Tuning an antibody against ribosomal protein eL31

The target is large ribosomal subunit protein eL31 from Aeropyrum pernix: MPSEGTWVYVVNLRRVYWGRRTRRAIRAVRMVREFVRRHTKADEVVIDNELNNYIWSRSREKPPARVKIIVSIREEEPEEGGERIRKAVVRLAGRKLRPGRYKG

The starting binder is an antibody Fv: VH: QVQLQQSGPRLVRPSQTLSLTCAISGDSVSSDSAAWSWIRQSPSRGLEWLGRTYYRSDWYNDYAVSVKSRITVNPDTSRNQFTLQLNSVTPEDTALYYCAKHDYDSFGYYFDYWGQGTLVTVSS VL: QSALTQPASVSGSPGQSITISCTGTSSDVGGWDYVTWYQQHPDKAPKVLLYEVSNRPSGVSSRFSGSKSGNTASLTISGLQAEDQADYHCSSYTWDSTWVFGGGTKLTVL

Here is the predicted structure of the unmutated complex.
């Protein structure tokens, strides 16, 4: 049961090339979101605009084959109250950062 | 030892283009672990981030909404520098302009190196 | 004017503790953990005191500490010293992949 913290992951996106070419960038963003949800058990995953732009940078048909991401996990009260939710916020990582746990 | 050295004119007339240059030593403008920003400071608005340029397999820019229609930030890899161009300036653009670096290999997402500042006055 | 709200001024006596607030929204201070505090002496560029709400860069005194609750971040300076007299700025990353700053707080050491 992971607590709050910060992690660096490398996400392999090569499988998006097995499907329709015109949907590859959309599927790549979805793949990142699903990767984060699985590895962190997050209820909500928020993708930073810079990461989204990087994935779309060449075209919707040529997403990067892999992407390094920083994931910050925290638990929050929803605005209406209720159970605390586990939220992951995801941004692009620099290439020199090593995968692993950094805070938490 | 990253250092940022600014240059450019200090007086610009309304409706003209403000152009500033930031020379980099101790790092590369095309470093894939850094990004290069312009930030300005005025008594009425304090610090205000304007925009950035950075290289990640290709060149990208992000700009503050307030200036997006008038701003361009360009790298110059041959001179290891980056520039600010702000079109159609008004007296509200009078400020102390800084260039700054932030780096993707830290978690803080903050500006760790700043230029010396250039006071630009826009008046007729 | 500024996107983040700080008090215009704060004062304290040597040895005391003071706290500076920085209030934003759920799309900046509340939406990210990328709150940074900068110290700025006259005629100098800002210098990082705290990043990611509460982390100190190498060389920054443990007298500087930070926290965040909801949409408000706080900088606390304990054991106030004369050289702490300066302007203090908060900043936050936003959901639009931009930065916003507070209006700044002038700290006077009495």
């Amino acid at each position: 049961m992971p607590s709050e913290g910060t992690w660096v992951y490398v996400v392999n996106l090569r499988r998006v090339y097995w499907g329709r070419r015109t949907r590859r960038a959309i599927r790549a963003v979805r793949m990142v979101r699903e990767f984060v949800r699985r590895h962190t058990k997050a209820d909500e995953v928020v993708i930073d605009n810079e990461l989204n732009n990087y994935i779309w940078s060449r075209s919707r048909e040529k997403p990067p084959a892999r992407v390094k991401i920083i994931v910050s996990i925290r638990e929050e009260e929803p605005e209406e109250g209720g159970e605390r939710i586990r939220k992951a916020v995801v941004r692009l990582a620099g290439r020199k950062l090593r995968p692993g746990r950094y805070k938490g | 030892q990253v250092q940022l050295q600014q240059s450019g004119p200090r007086l610009v007339r309304p409706s003209q283009t403000l152009s500033l240059t930031c020379a980099i030593s101790g790092d590369s403008v095309s470093s894939d672990s850094a990004a290069w920003s312009w930030i300005r400071q005025s008594p009425s608005r304090g610090l205000e981030w304007l925009g950035r340029t950075y290289y990640r397999s290709d060149w990208y820019n992000d700009y503050a909404v307030s200036v997006k229609s008038r701003i361009t930030v360009n790298p110059d890899t041959s001179r290891n520098q980056f520039t600010l161009q702000l079109n159609s300036v008004t007296p509200e653009d009078t400020a102390l302009y800084y260039c700054a670096k932030h780096d993707y290999d830290s978690f803080g997402y903050y500006f760790d190196y700043w230029g010396q500042g250039t006071l630009v006055t826009v008046s007729s | 004017q500024s996107a983040l709200t700080q008090p215009a001024s704060v004062s304290g006596s040597p040895g005391q503790s003071i706290t500076i607030s920085c209030t934003g929204t759920s799309s900046d201070v509340g939406g990210w953990d990328y709150v940074t505090w900068y110290q700025q002496h006259p005629d100098k560029a800002p210098k990082v005191l705290l990043y990611e709400v509460s982390n100190r860069p190498s060389g920054v005194s443990s007298r500087f500490s930070g926290s965040k609750s909801g949409n408000t971040a706080s900088l606390t300076i304990s054991g106030l010293q004369a050289e702490d007299q300066a302007d203090y700025h908060c900043s936050s990353y936003t959901w639009d992949s931009t930065w916003v700053f507070g209006g700044g707080t002038k700290l006077t050491v009495l």

Binder residues are marked HC (heavy chain) or LC (light chain), numbered sequentially along each chain. The structures and binding outcomes here are predictions, with no affinity measurements behind them.

The site mixes charge with hydrophobic surface. The target offers acidic D48 and E50, basic R74, R91, R95 and K103, and nonpolar V46, I70 and V89. The starting design is our first lead.

1. What happens with HC K to R at position 101, LC S to D at position 27 and LC W to Y at position 95? Only the tryptophan has steady contacts beforehand, with target V46 and V89. The variant scores level with the current lead and is set aside. LC Y95 keeps both contacts and hydrogen-bonds to target K87, so a smaller ring seems sufficient.

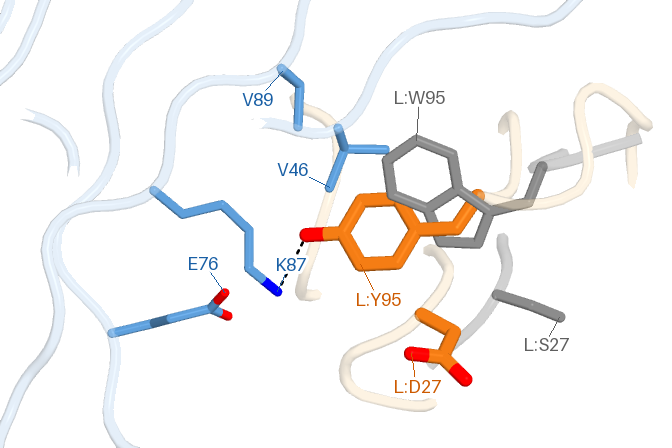
LC W to Y at position 95 and S to D at position 27, with old side chains gray, new ones orange and target V46, K87 and V89 blue. Only one of the repeated predictions is pictured each time, with dashes for its possible hydrogen bonds; the discussion ignores those that don't recur across predictions.

2. How about LC E to W at position 52 with LC Y to E at position 93? The original glutamate forms a salt bridge with target K103, and the tyrosine hydrogen-bonds to target D48. This pair scores far below the current lead and is dropped. No reliable pose emerges. Placing an acid beside target D48 could cause repulsion, but either edit may be responsible.

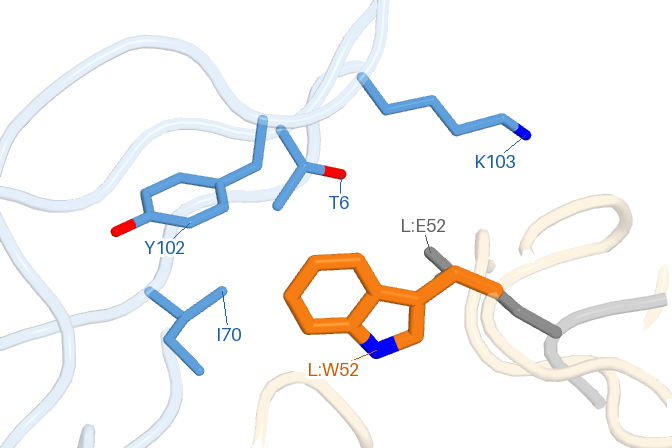
LC E to W at position 52, with target T6 and K103.

3. What if HC K to R at position 101 and LC W to Y at position 95 join LC W to Y at position 32 and LC E to Y at position 52? LC W32 and W95 rest against target V89, and LC E52 pairs with target K103. The variant scores above the current lead and replaces it. LC Y32 still touches target V89, while LC Y52 lies against target K103 and hydrogen-bonds to T6. Given variant 1, the benefit probably comes from LC position 32 or 52.

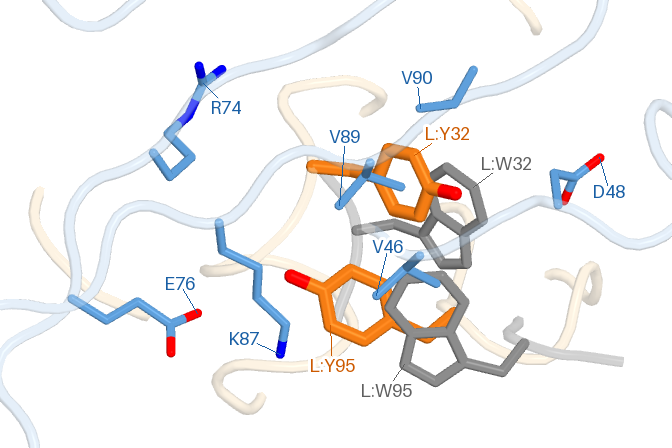
LC W to Y at positions 95 and 32, with target V46, K87 and V89.

4. What comes of HC R to Y at position 56, HC D to K at position 58, LC Y to W at position 32 and LC D to S at position 96? Beforehand, HC R56 pairs with target E50, LC Y32 touches V89, LC D96 grazes N49 and HC D58 has no steady partner. Scoring slightly above, this becomes the current lead. HC Y56 meets target Y54, L92 and R95, HC K58 bonds to target S57's backbone, and LC W32 covers target D48, V89 and R91. Broader packing may explain the small gain.

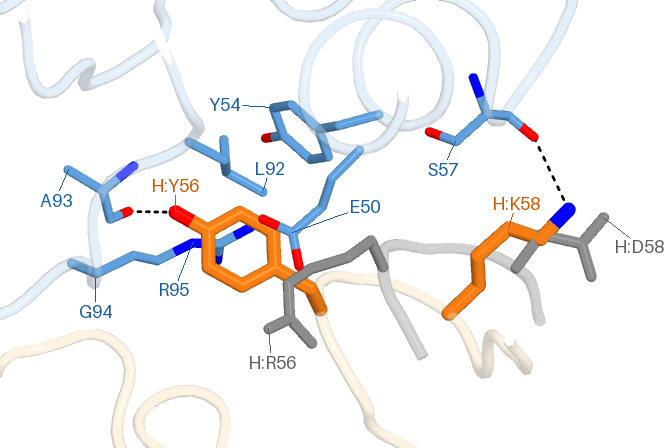
HC R to Y at position 56 and D to K at position 58, with target Y54, S57 and L92.

5. Does anything shift with HC Y to W at position 109, HC Y to S at position 113 and LC T to A at position 94? HC Y109 hydrogen-bonds to target E50 and leans on R91, while the others make little or no contact. The result is a tie, so the lead stays. HC W109 lies against both target residues without the hydrogen bond, suggesting that bond is dispensable.

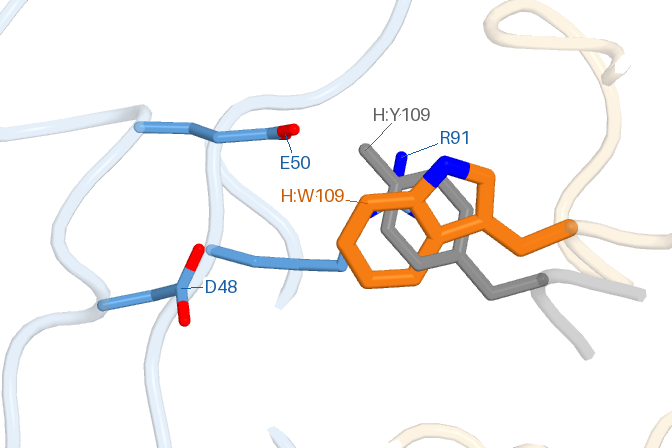
HC Y to W at position 109, with target E50 and R91.

6. What about HC Y to R at position 56 with LC S to K at position 26? The tyrosine touches target Y54, L92 and R95 and bonds to A93's backbone; the serine has no lasting contact. The variant scores below the current lead and is discarded. HC R56 keeps only target Y54 and L92, and LC K26 forms a salt bridge with target E79. Lost contacts may matter, but the edits' effects cannot be separated.

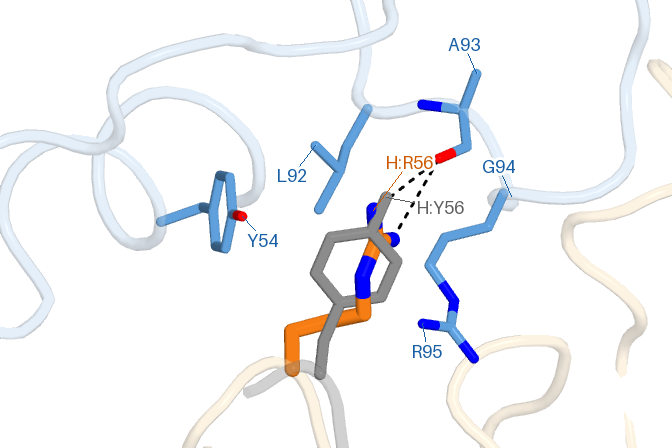
HC Y to R at position 56, with target Y54, L92 and R95.

7. How does HC Y to K at position 109 fare alone? The tyrosine sits against target E50 and R91. Lysine scores about even, leaving the lead in place. It forms a salt bridge with target E50 but lies near the positive R91, so attraction and repulsion may cancel.

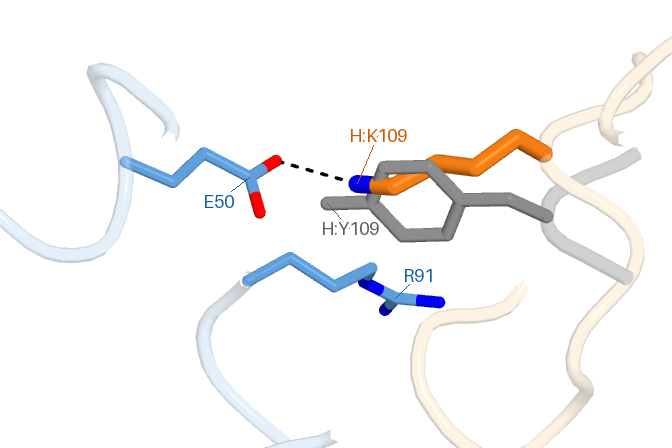
HC Y to K at position 109, with target E50 and R91.

8. And if HC Y to R at position 56 accompanies HC H to Q at position 102? The tyrosine spans target Y54, L92 and R95, while the histidine has no steady partner. This combination scores above the current lead and is carried forward. HC R56 touches only target L92, HC Q102 makes no steady contact, and HC Y54 settles against target E50. Since variant 6 shares the arginine, glutamine may help indirectly, perhaps by shaping its loop.

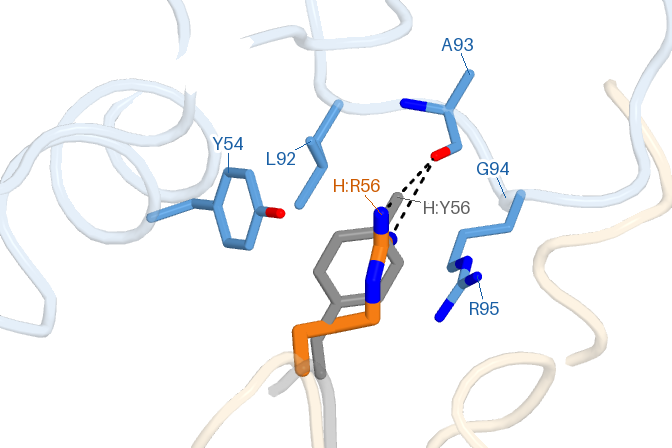
HC Y to R at position 56, with target Y54 and L92.

9. What does HC S to E at position 31 do? The serine has no regular target contact. The outcome is essentially unchanged, and the edit is not kept. HC E31 gains a salt bridge with target R95, but the cost of shedding water may offset it.

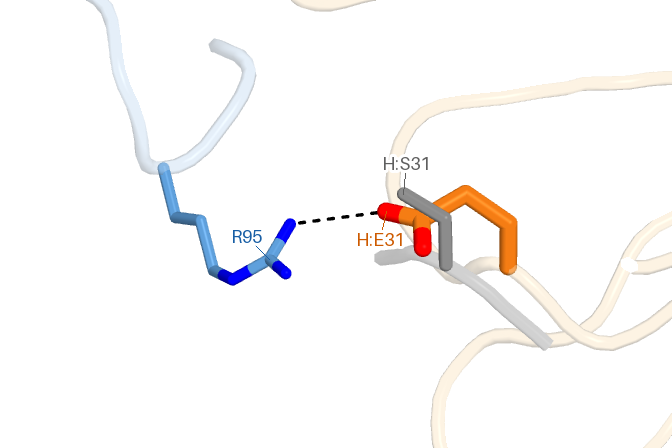
HC S to E at position 31, with target R95.

10. What follows from HC Q to Y at position 102? The glutamine does not steadily engage the target. The variant matches the current lead, which stays. HC Y102 hydrogen-bonds to target E50, perhaps adding little because that acid already has partners.

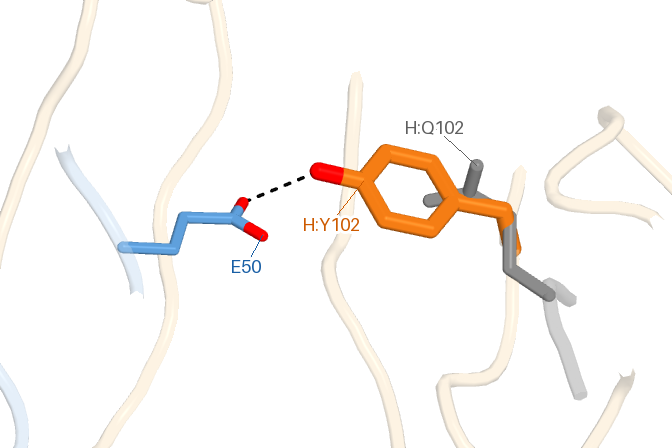
HC Q to Y at position 102, with target E50.

11. How do HC Q to H at position 102 and LC S to Y at position 96 fare together? The glutamine lacks a steady partner, and the serine just brushes target N49. They score slightly below the current lead and are left behind. Neither new side chain holds a contact, so the interface offers no clear explanation.

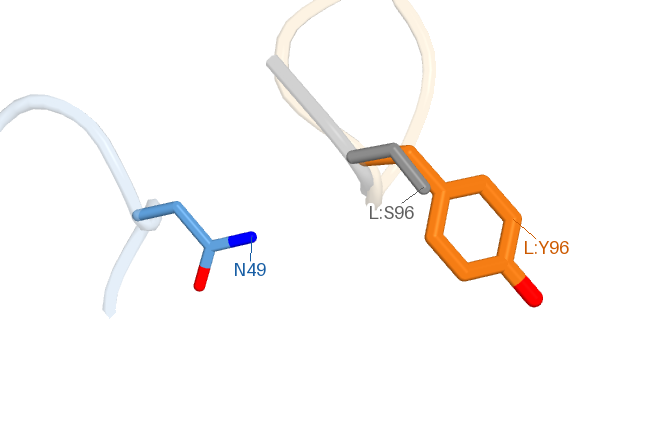
LC S to Y at position 96, with target N49.

12. What of HC S to E at position 57, HC Y to W at position 109 and LC R to K at position 56? The serine grazes target Y54, the tyrosine engages E50 and R91, and the arginine has no steady contact. The trio scores above the current lead and takes its place. HC E57 lies along target Y54, S57 and R58, HC W109 keeps target R91, and HC R56 takes over from HC R52 in pairing with target E50. Tryptophan brings no evident gain in variant 5, so glutamate near the basic target R58 is a plausible, unproven cause.

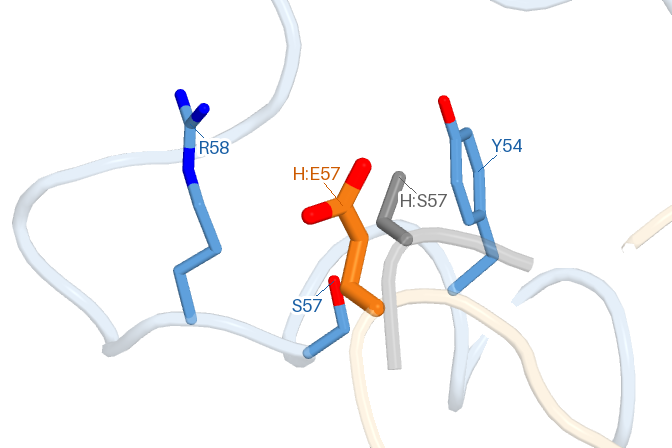
HC S to E at position 57, with target Y54, S57 and R58.

13. Where does HC F to V at position 107 land? The phenylalanine nestles against target T6, I70 and Y102. Valine scores below the current lead, so phenylalanine stays. The smaller side chain reaches the same residues but probably fills the space less completely.

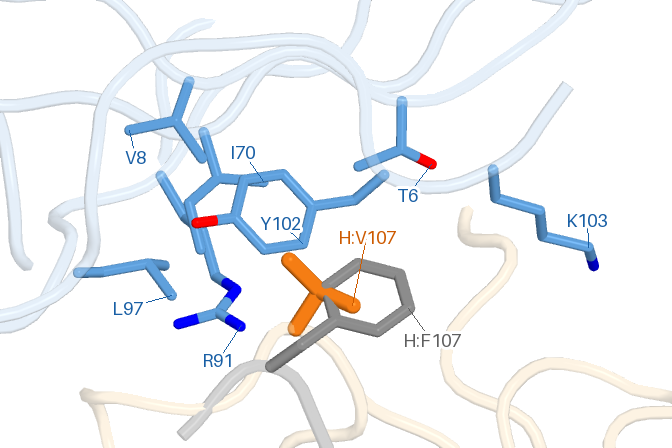
HC F to V at position 107, with target T6, I70 and Y102.

14. What is the effect of HC Q to E at position 102? Again, the glutamine has no steady target partner. The variant scores below the current lead and is dropped. HC E102 has none either, yet HC F107 loses target I70, and LC W32 loses target D48 and R91. A charge here may disturb the surrounding loops.

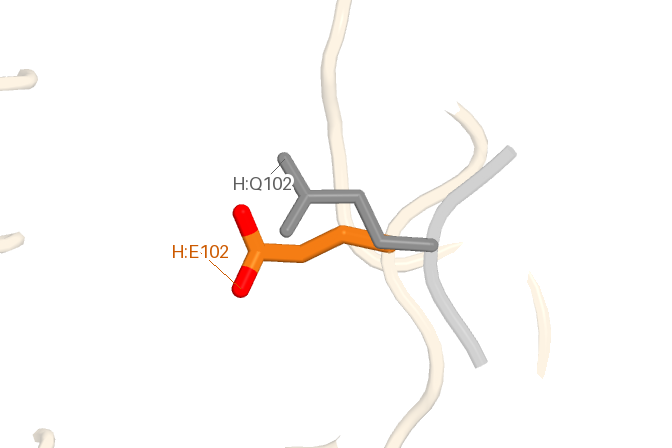
HC Q to E at position 102, with no target residue close enough to draw.

Variant 12 is the best overall, scoring far above the start, with moderate confidence in its predicted interface: VH: QVQLQQSGPRLVRPSQTLSLTCAISGDSVSSDSAAWSWIRQSPSRGLEWLGRTYYREKWYNDYAVSVKSRITVNPDTSRNQFTLQLNSVTPEDTALYYCARQDYDSFGWYFDYWGQGTLVTVSS VL: QSALTQPASVSGSPGQSITISCTGTSSDVGGWDYVTWYQQHPDKAPKVLLYYVSNKPSGVSSRFSGSKSGNTASLTISGLQAEDQADYHCSSYTYSSTWVFGGGTKLTVL

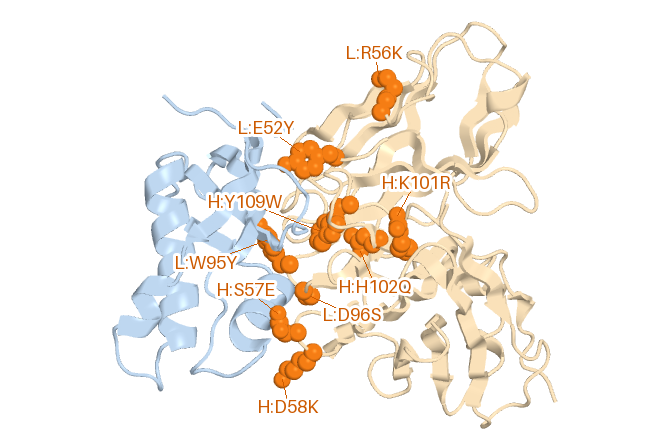
The final complex, with the target pale blue, the binder pale orange and side chains that differ from the start as orange spheres.

The predictions favor an aromatic interface supported by polar contacts. Phenylalanine is preferred to valine at HC 107, against target T6, I70 and Y102. Rings at LC 32, LC 34 and HC 109 surround target R91, although HC 109 also tolerates lysine. HC Y104 and LC Y93 hydrogen-bond to target E50 and D48, while the acids HC D32 and LC D33 pair with target R95 and R74.

Tyrosine at LC 52, glutamate at HC 57 and glutamine at HC 102 also appear favored, though each arrives with other edits, and tyrosine serves about as well at HC 102. The predictions argue against an acid at HC 102 and against combining LC W52 with LC E93. An extra salt bridge or hydrogen bond alone does not reliably improve predicted binding.